The target was a VOC domain-containing protein from Actinomycetota.

Target sequence: MRLRQIVIDSNDPGRLVRFWAELLGAEPVHRELGWAHVDTPGGVRMSFQPVPERKDVKNRLHLDFEADDIEAAVVRAVSLGASREGVVVTDGQGSFQVMRDPEGNEFCFVH

Starting antibody Fv, numbered sequentially along each chain: VH: EVQLVQSGAEVKKPGASVKVSCKASGYTFTRYYMYWVRQAPGQGLEWIGEIEPSNGETNFNEKFKSRATLTVDTSTSTAYLELSSLRSEDTAVYYCARLSSASYWGQGTLVTVSS VL: DIQMTQSPSSLSASVGDRVTITCKASQNIRNNVAWFQQKPGKAPKGLIRSTNKLESGVPSRFSGSGSGTDFTLTISSLQPEDFATYYCQQYNGYGSTFGQGTKVEIK

Here is the predicted structure of the unmutated complex.
Amino acid sequence: MRLRQIVIDSNDPGRLVRFWAELLGAEPVHRELGWAHVDTPGGVRMSFQPVPERKDVKNRLHLDFEADDIEAAVVRAVSLGASREGVVVTDGQGSFQVMRDPEGNEFCFVH
Amino acid sequence: EVQLVQSGAEVKKPGASVKVSCKASGYTFTRYYMYWVRQAPGQGLEWIGEIEPSNGETNFNEKFKSRATLTVDTSTSTAYLELSSLRSEDTAVYYCARLSSASYWGQGTLVTVSS
Amino acid sequence: DIQMTQSPSSLSASVGDRVTITCKASQNIRNNVAWFQQKPGKAPKGLIRSTNKLESGVPSRFSGSGSGTDFTLTISSLQPEDFATYYCQQYNGYGSTFGQGTKVEIK
């Protein structure tokens, strides 16, 4: 078997797909009933499924995006509607910055 | 002003094929799936399949998968449905549609299959 | 294969009546339901998406509700222009299924 796609539940897939498409430099694709997706440069599809429930707990699956310049990535992501959580943390394995997308989903920039 | 304009009515004999076109305008064609739906006389709506115009990826109702082909020409913003091995039961109005945050339908194409 | 079962298959009602049409999915589809109106000889027209979100230009007398497997379209005060057939639809990201339709006749 192989990983076909990651499906992200969303209250507004059209808005969320535009955020991720712009952040990743990819084109948004809109589908029936508000479904949408973006094909990431790494070859993984991110799909957005409309759901009525809002996010109210921390993500149990967490996406990490490699960034050569974490602070530049943060500035760009914030300009597109994300928010940063905390500060860049650096340890023996590298650096990371926790982010939230426009619907509050946690993800990281890592280096 | 999204518009979907379909080709004209067709009359076919059993065993033939038909190709229906759907020309899209008023939006970025490659950013939206195109859907195909049919409706036999006096019957309900039946989903045929869908296509992603940017890469040609398709999904089909299993009923049609062996006989239906969906294609696009992105240079003319036109989608095509081809249905082969036609039977009298394939007599229907065939619609293209863009069904995302808002719904847009073509005017329909009547395909009549009769001996 | 997700089946959508609509009821009733037809109904008659008077102008001003509250009309309720139901749709039952064969499995949990969360809120992934749309409703369409179709008048004779015309293409379908979208009314509601995501169970309860009205499409632009749709009169507020139309509303939708439900979750999981049971969904409802309501017309709060039936108007003469609401004579039509109504369809529910689900979309699971890979395919779509329509209900069989409900014909609304105005008396």
């Amino acid at each position: 078997m192989r990983l076909r796609q990651i499906v992200i539940d969303s209250n507004d897939p059209g808005r969320l797909v535009r955020f991720w498409a712009e952040l990743l430099g990819a084109e948004p694709v809109h589908r029936e009933l508000g479904w949408a997706h973006v094909d990431t440069p790494g070859g993984v599809r991110m799909s957005f499924q409309p759901v009525p429930e809002r996010k109210d707990v921390k993500n149990r699956l967490h996406l990490d995006f490699e960034a050569d310049d974490i602070e530049a990535a943060v500035v760009r992501a914030v300009s597109l509607g994300a928010s940063r959580e905390g500060v860049v943390v650096t340890d023996g394995q590298g650096s990371f910055q926790v982010m939230r997308d426009p619907e509050g989903n946690e993800f990281c920039f890592v280096h | 002003e999204v518009q979907l304009v379909q080709s004209g009515a067709e009359v076919k004999k059993p065993g033939a094929s038909v190709k229906v076109s759907c020309k899209a305008s008023g939006y970025t064609f490659t950013r939206y799936y195109m859907y195909w739906v049919r409706q036999a006389p006096g019957q309900g709506l039946e989903w045929i399949g869908e296509i992603e115009p940017s890469n040609g990826e398709t999904n089909f109702n299993e009923k049609f998968k062996s006989r239906a082909t969906l294609t696009v020409d992105t240079s003319t913003s036109t989608a095509y449905l081809e249905l082969s091995s036609l039977r009298s039961e394939d007599t229907a109005v065939y619609y293209c549609a863009r069904l995302s945050s808002a719904s847009y339908w073509g005017q329909g194409t009547l395909v009549t299959v009769s001996s | 294969d997700i089946q959508m079962t609509q009821s009733p298959s037809s109904l008659s009602a008077s102008v001003g009546d509250r009309v309720t049409i139901t749709c039952k999915a064969s499995q949990n589809i969360r809120n992934n339901v749309a409703w369409f109106q179709q008048k004779p000889g015309k293409a379908p027209k979208g009314l509601i998406r995501s169970t309860n979100k009205l499409e632009s230009g749709v009169p507020s007398r139309f509303s939708g509700s439900g979750s999981g497997t049971d969904f409802t379209l309501t017309i709060s005060s039936l108007q003469p222009e609401d004579f039509a057939t109504y369809y529910c639809q689900q979309y699971n990201g890979y395919g779509s299924t329509f209900g069989q339709g409900t014909k609304v006749e105005i008396k």

All structures and outcomes described here were computed by structure prediction, and binding was never measured.

## Step 1: VL position 96

VL Ser96His, in CDR-L3, left predicted binding essentially unchanged. Histidine packed against target Glu32, which serine had only grazed, but a backbone hydrogen bond between VH Leu99 and target Leu33 disappeared. Gain and loss may have cancelled out, and the starting sequence remained the working design.

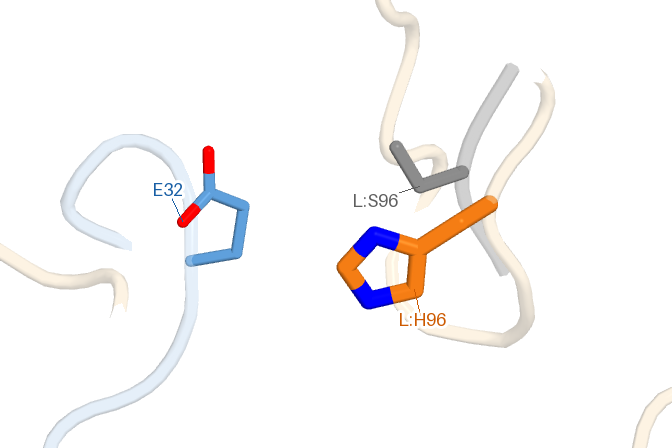
VL Ser96His beside target Glu32, with the old side chain in gray, the new one in orange and the target in blue. Throughout, dashed lines are the polar contacts of just the one model drawn; a bond that most other predictions lack is treated as absent in the text.

## Step 2: VH position 100 and VL position 93

Together, VH Ser100Phe and VL Gly93Pro were predicted to improve binding. In CDR-H3, serine had merely brushed the target, whereas phenylalanine lay against target Gly14, His30, Gly34 and Trp35 and formed a backbone hydrogen bond with Gly34. In CDR-L3, proline kept the backbone bond to target Arg31 and added packing on Trp35. Either ring could have helped by burying nonpolar surface. Both replacements entered the working design.

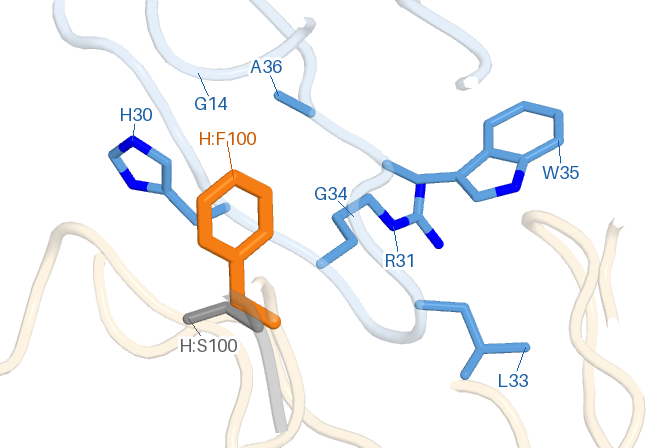
VH Ser100Phe with target Gly14, His30, Gly34 and Trp35.

## Step 3: VH positions 32 and 52

The variant with VH Tyr32Lys and VH Glu52Gln ranked far lower and was discarded. Tyr32, in CDR-H1, had rested on target His30. Glu52, in CDR-H2, had packed on target Val29, hydrogen-bonded to His37 and formed a salt bridge with Arg45. No reliable pose was obtained for the variant, so the lost ring and lost charge were only possible causes.

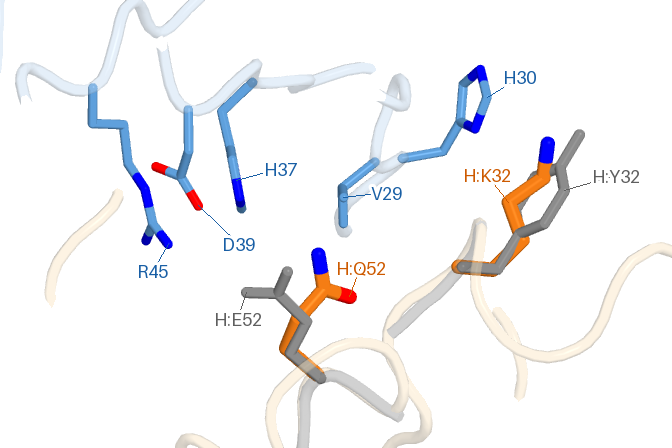
VH Tyr32Lys and VH Glu52Gln, overlaid on the earlier pose, near target His30, His37 and Arg45.

## Step 4: VH positions 32 and 35

Predicted binding was much weaker with VH Tyr32Met and VH Tyr35Phe. Methionine still touched target His30, and phenylalanine still packed on target Glu32, but without a hydroxyl it could not hydrogen-bond to that residue's backbone. The backbone bond from VH Leu99 to Glu32 also vanished. The effects of the two replacements could not be separated, and neither was kept.

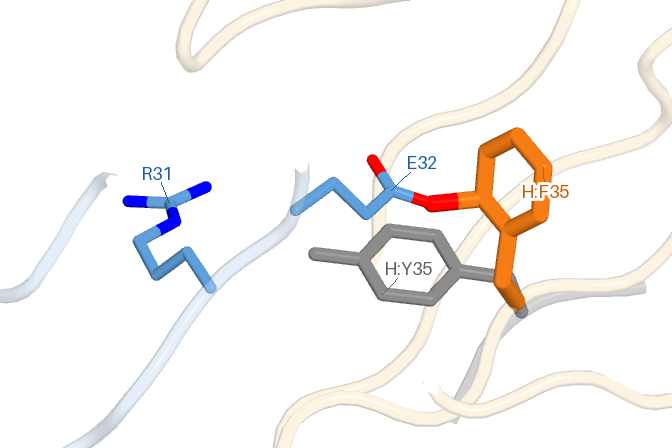
VH Tyr35Phe with target Arg31 and Glu32.

## Step 5: VL positions 30 and 94

VL Arg30Tyr combined with VL Tyr94Ser was expected to hurt binding. Arg30, in CDR-L1, had formed salt bridges with target Asp9 and Glu53, while Tyr94, in CDR-L3, had packed on target Arg4 and hydrogen-bonded to Gln5. Neither new residue held a stable contact, presumably because one lacked the charge and the other the reach. The working design was unchanged.

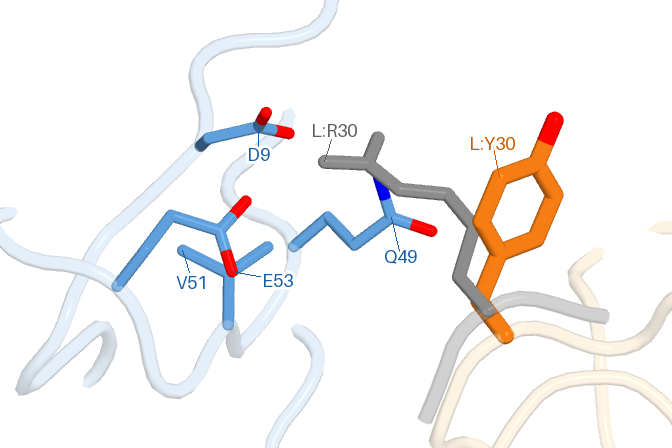
VL Arg30Tyr near target Asp9 and Glu53.

## Step 6: VH positions 32 and 100

With VH Tyr32Met and VH Phe100Leu, the antibody was predicted to bind far more weakly. Methionine again preserved contact with target His30. Leucine touched target His30 and Arg31 but gave up the packing on Gly14, Gly34 and Trp35 and the backbone bond to Gly34. A flat ring may have fitted this glycine-lined surface better, although Met32 could also have contributed. The pair was rejected.

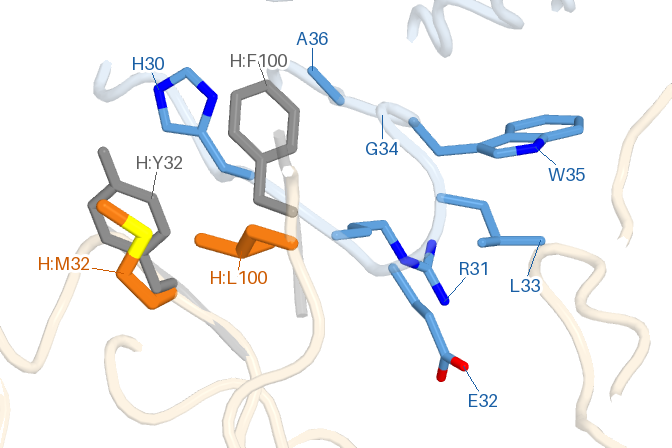
VH Phe100Leu and VH Tyr32Met with target His30, Arg31, Gly34 and Trp35.

## Step 7: VH position 99

VH Leu99Tyr, in CDR-H3, ranked higher and joined the working design. Leucine had packed on target Glu32 and made backbone hydrogen bonds with Glu32 and Leu33. Tyrosine kept only the Leu33 bond and shifted its packing onto that residue, plausibly a better partner for an aromatic ring. Target Glu32 gained a hydrogen bond from framework residue VH Trp47, while its backbone lost the one from VH Tyr35.

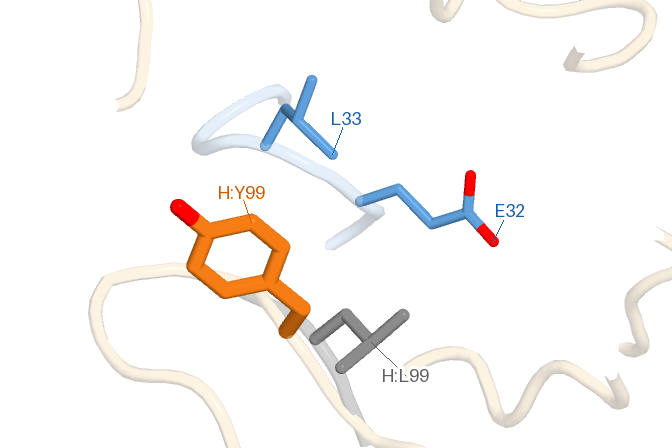
VH Leu99Tyr with target Glu32 and Leu33.

## Step 8: VH positions 99 and 100

The double reversion VH Tyr99Leu and VH Phe100Ser was predicted to impair binding. Leucine returned to target Glu32, serine made only glancing contacts, and the VH Trp47 hydrogen bond was lost. The result was consistent with a benefit from aromatic packing around target Leu33 to Trp35, though it did not isolate position 100. Both rings were retained.

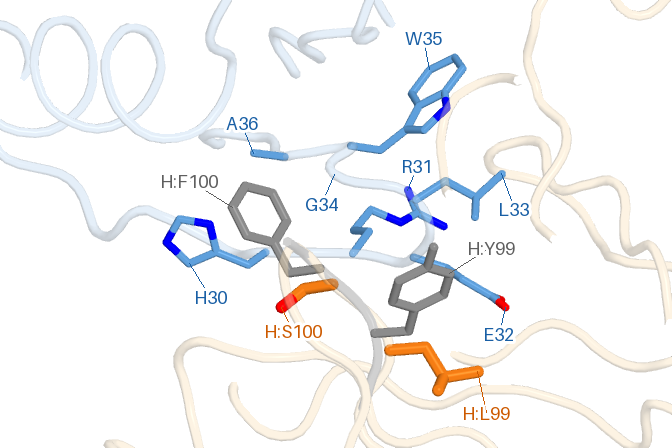
VH Tyr99Leu and VH Phe100Ser along target His30 to Ala36.

## Step 9: VL position 91

VL Tyr91Arg made predicted binding much weaker and was not adopted. This CDR-L3 tyrosine had hydrogen-bonded to target Arg31 and packed on Arg31, Glu32, Leu33 and Trp35. Arginine kept packing only on Glu32 and Leu33, and it placed a positive charge near Arg31. Repulsion probably compounded the loss of the ring's broad contact.

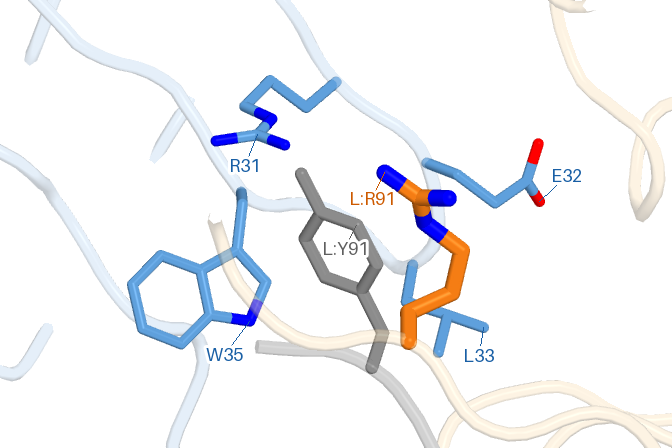
VL Tyr91Arg among target Arg31, Glu32, Leu33 and Trp35.

## Step 10: VL position 34

VL Ala34Asn, in CDR-L1, ranked far below the working design and was dropped. Both side chains packed on target Leu33, but with asparagine VH Tyr99 lost its backbone bond to Leu33, VH Trp47 its bond to target Glu32, and VH Phe100 its contact with target Gly14. The larger, polar side chain may have crowded the leucine and disturbed its surroundings.

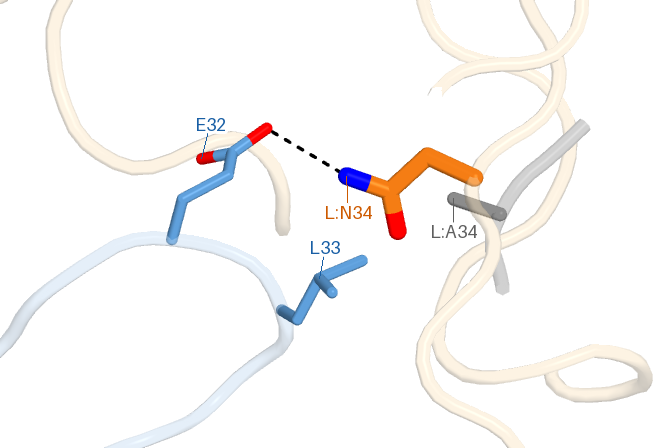
VL Ala34Asn beside target Glu32 and Leu33.

## Step 11: VH position 31

VH Arg31Tyr, in CDR-H1, was expected to hurt binding considerably. Tyrosine preserved the packing on target Pro28 and the backbone pairing with His30, but it could only lie against Glu27, where arginine had formed a salt bridge. Farther away, VH Tyr99 lost its hold on target Leu33. The charge pair may have helped anchor the whole segment, and arginine was kept.

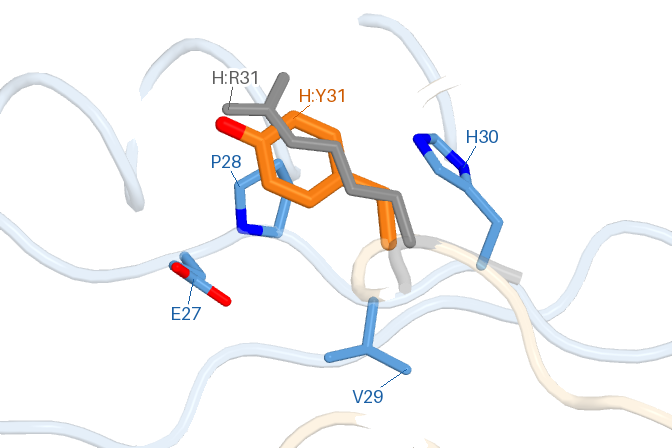
VH Arg31Tyr along target Glu27 to His30.

## Step 12: VH position 52 and VL position 91

Pairing VH Glu52Asp with VL Tyr91Glu gave far weaker predicted binding. Aspartate retained the charge but seemed too short, scarcely reaching target Val29, His37 and Arg45. Glutamate at VL 91 formed a salt bridge with target Arg31, yet sat near the like-charged Glu32 and lost contact with Trp35. The new salt bridge did not offset the combined losses, and neither replacement was carried forward.

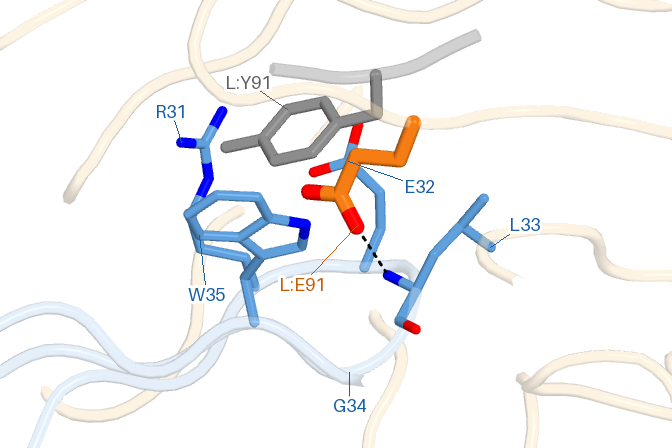
VL Tyr91Glu among target Arg31, Glu32, Leu33 and Trp35.

## Step 13: VH position 100

VH Phe100Tyr was predicted to impair binding severely. Tyrosine gained a hydrogen bond to the backbone of target Gly14 but lost the packing on Trp35 and the backbone bond to Gly34. Neighboring VH Tyr99 also lost its bond to target Leu33. Accommodating the hydroxyl may have displaced the ring and its loop, so phenylalanine stayed.

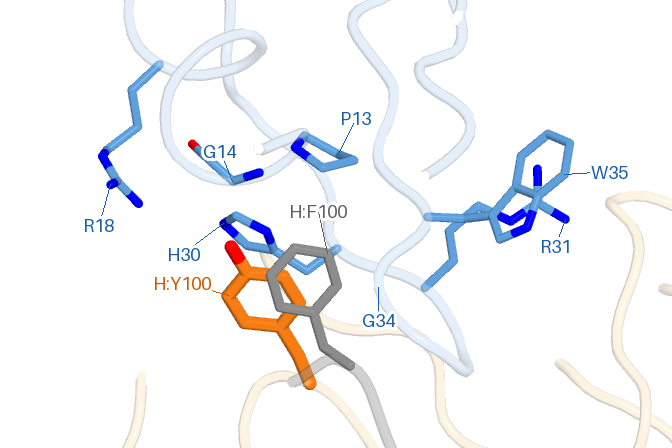
VH Phe100Tyr with target Gly14, His30, Gly34 and Trp35.

## Step 14: VH position 101 and VL position 31

The variant carrying VH Ser101Asp and VL Asn31Ser was predicted to bind more tightly and became the working design. Neither serine nor aspartate at VH 101, in CDR-H3, made lasting contact with the target. In CDR-L1, serine gave up asparagine's hydrogen bond to the backbone of target Pro50 and only skimmed Pro50 to Pro52. These contacts did not explain the gain.

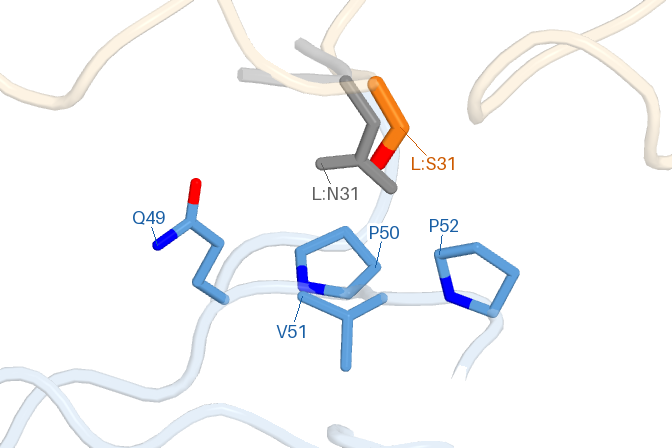
VL Asn31Ser near target Pro50, Val51 and Pro52.

## Step 15: VH position 52 and VL position 34

VH Glu52Pro together with VL Ala34Arg ranked much lower and was set aside. Proline lost the contacts with target Val29, His37 and Arg45. Arginine exchanged alanine's packing on target Leu33 for a salt bridge with Glu32, which in turn lost its bond to VH Trp47. Either the missing carboxylate or crowding at VL 34 could have been responsible.

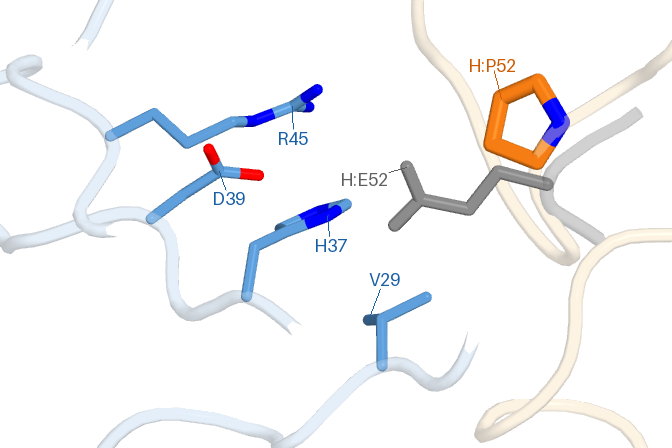
VH Glu52Pro near target Val29, His37 and Arg45.

## What the predictions favored

The best design, from step 14, ranked far above the start and had a confidently predicted interface. It carried VH Leu99Tyr, Ser100Phe and Ser101Asp, with VL Asn31Ser and Gly93Pro.

Final sequence: VH: EVQLVQSGAEVKKPGASVKVSCKASGYTFTRYYMYWVRQAPGQGLEWIGEIEPSNGETNFNEKFKSRATLTVDTSTSTAYLELSSLRSEDTAVYYCARYFDASYWGQGTLVTVSS VL: DIQMTQSPSSLSASVGDRVTITCKASQNIRSNVAWFQQKPGKAPKGLIRSTNKLESGVPSRFSGSGSGTDFTLTISSLQPEDFATYYCQQYNPYGSTFGQGTKVEIK

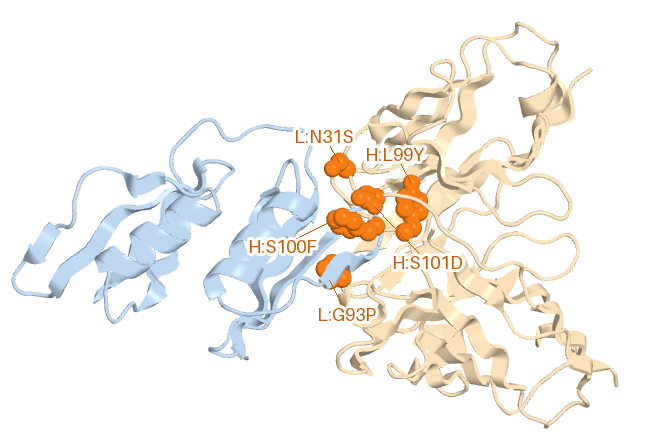
The final complex, with the target in pale blue, the antibody in pale orange and the side chains that differ from the start as orange spheres.

The modelled interface centered on target Glu27 to Trp35, held by backbone hydrogen bonds from VH Arg31, Tyr33, Tyr99 and Phe100 and covered by aromatic rings. Single replacements gave the clearest preferences: tyrosine at VH 99 against target Leu33, phenylalanine at VH 100 against Gly34 and Trp35, tyrosine at VL 91 across Arg31 to Trp35, a small alanine at VL 34 beside Leu33, and arginine at VH 31 opposite Glu27.

Paired replacements gave less certain support for tyrosines at VH 32, VH 35 and VL 94, proline at VL 93, arginine at VL 30 opposite target Asp9, and a full-length glutamate at VH 52 reaching target His37 and Arg45.

The predictions disfavored a charge at VL 91, added bulk at VL 34 and a hydroxyl on the VH 100 ring. Overall, they favored close nonpolar packing with intact backbone pairing over new hydrogen bonds or salt bridges gained at its expense.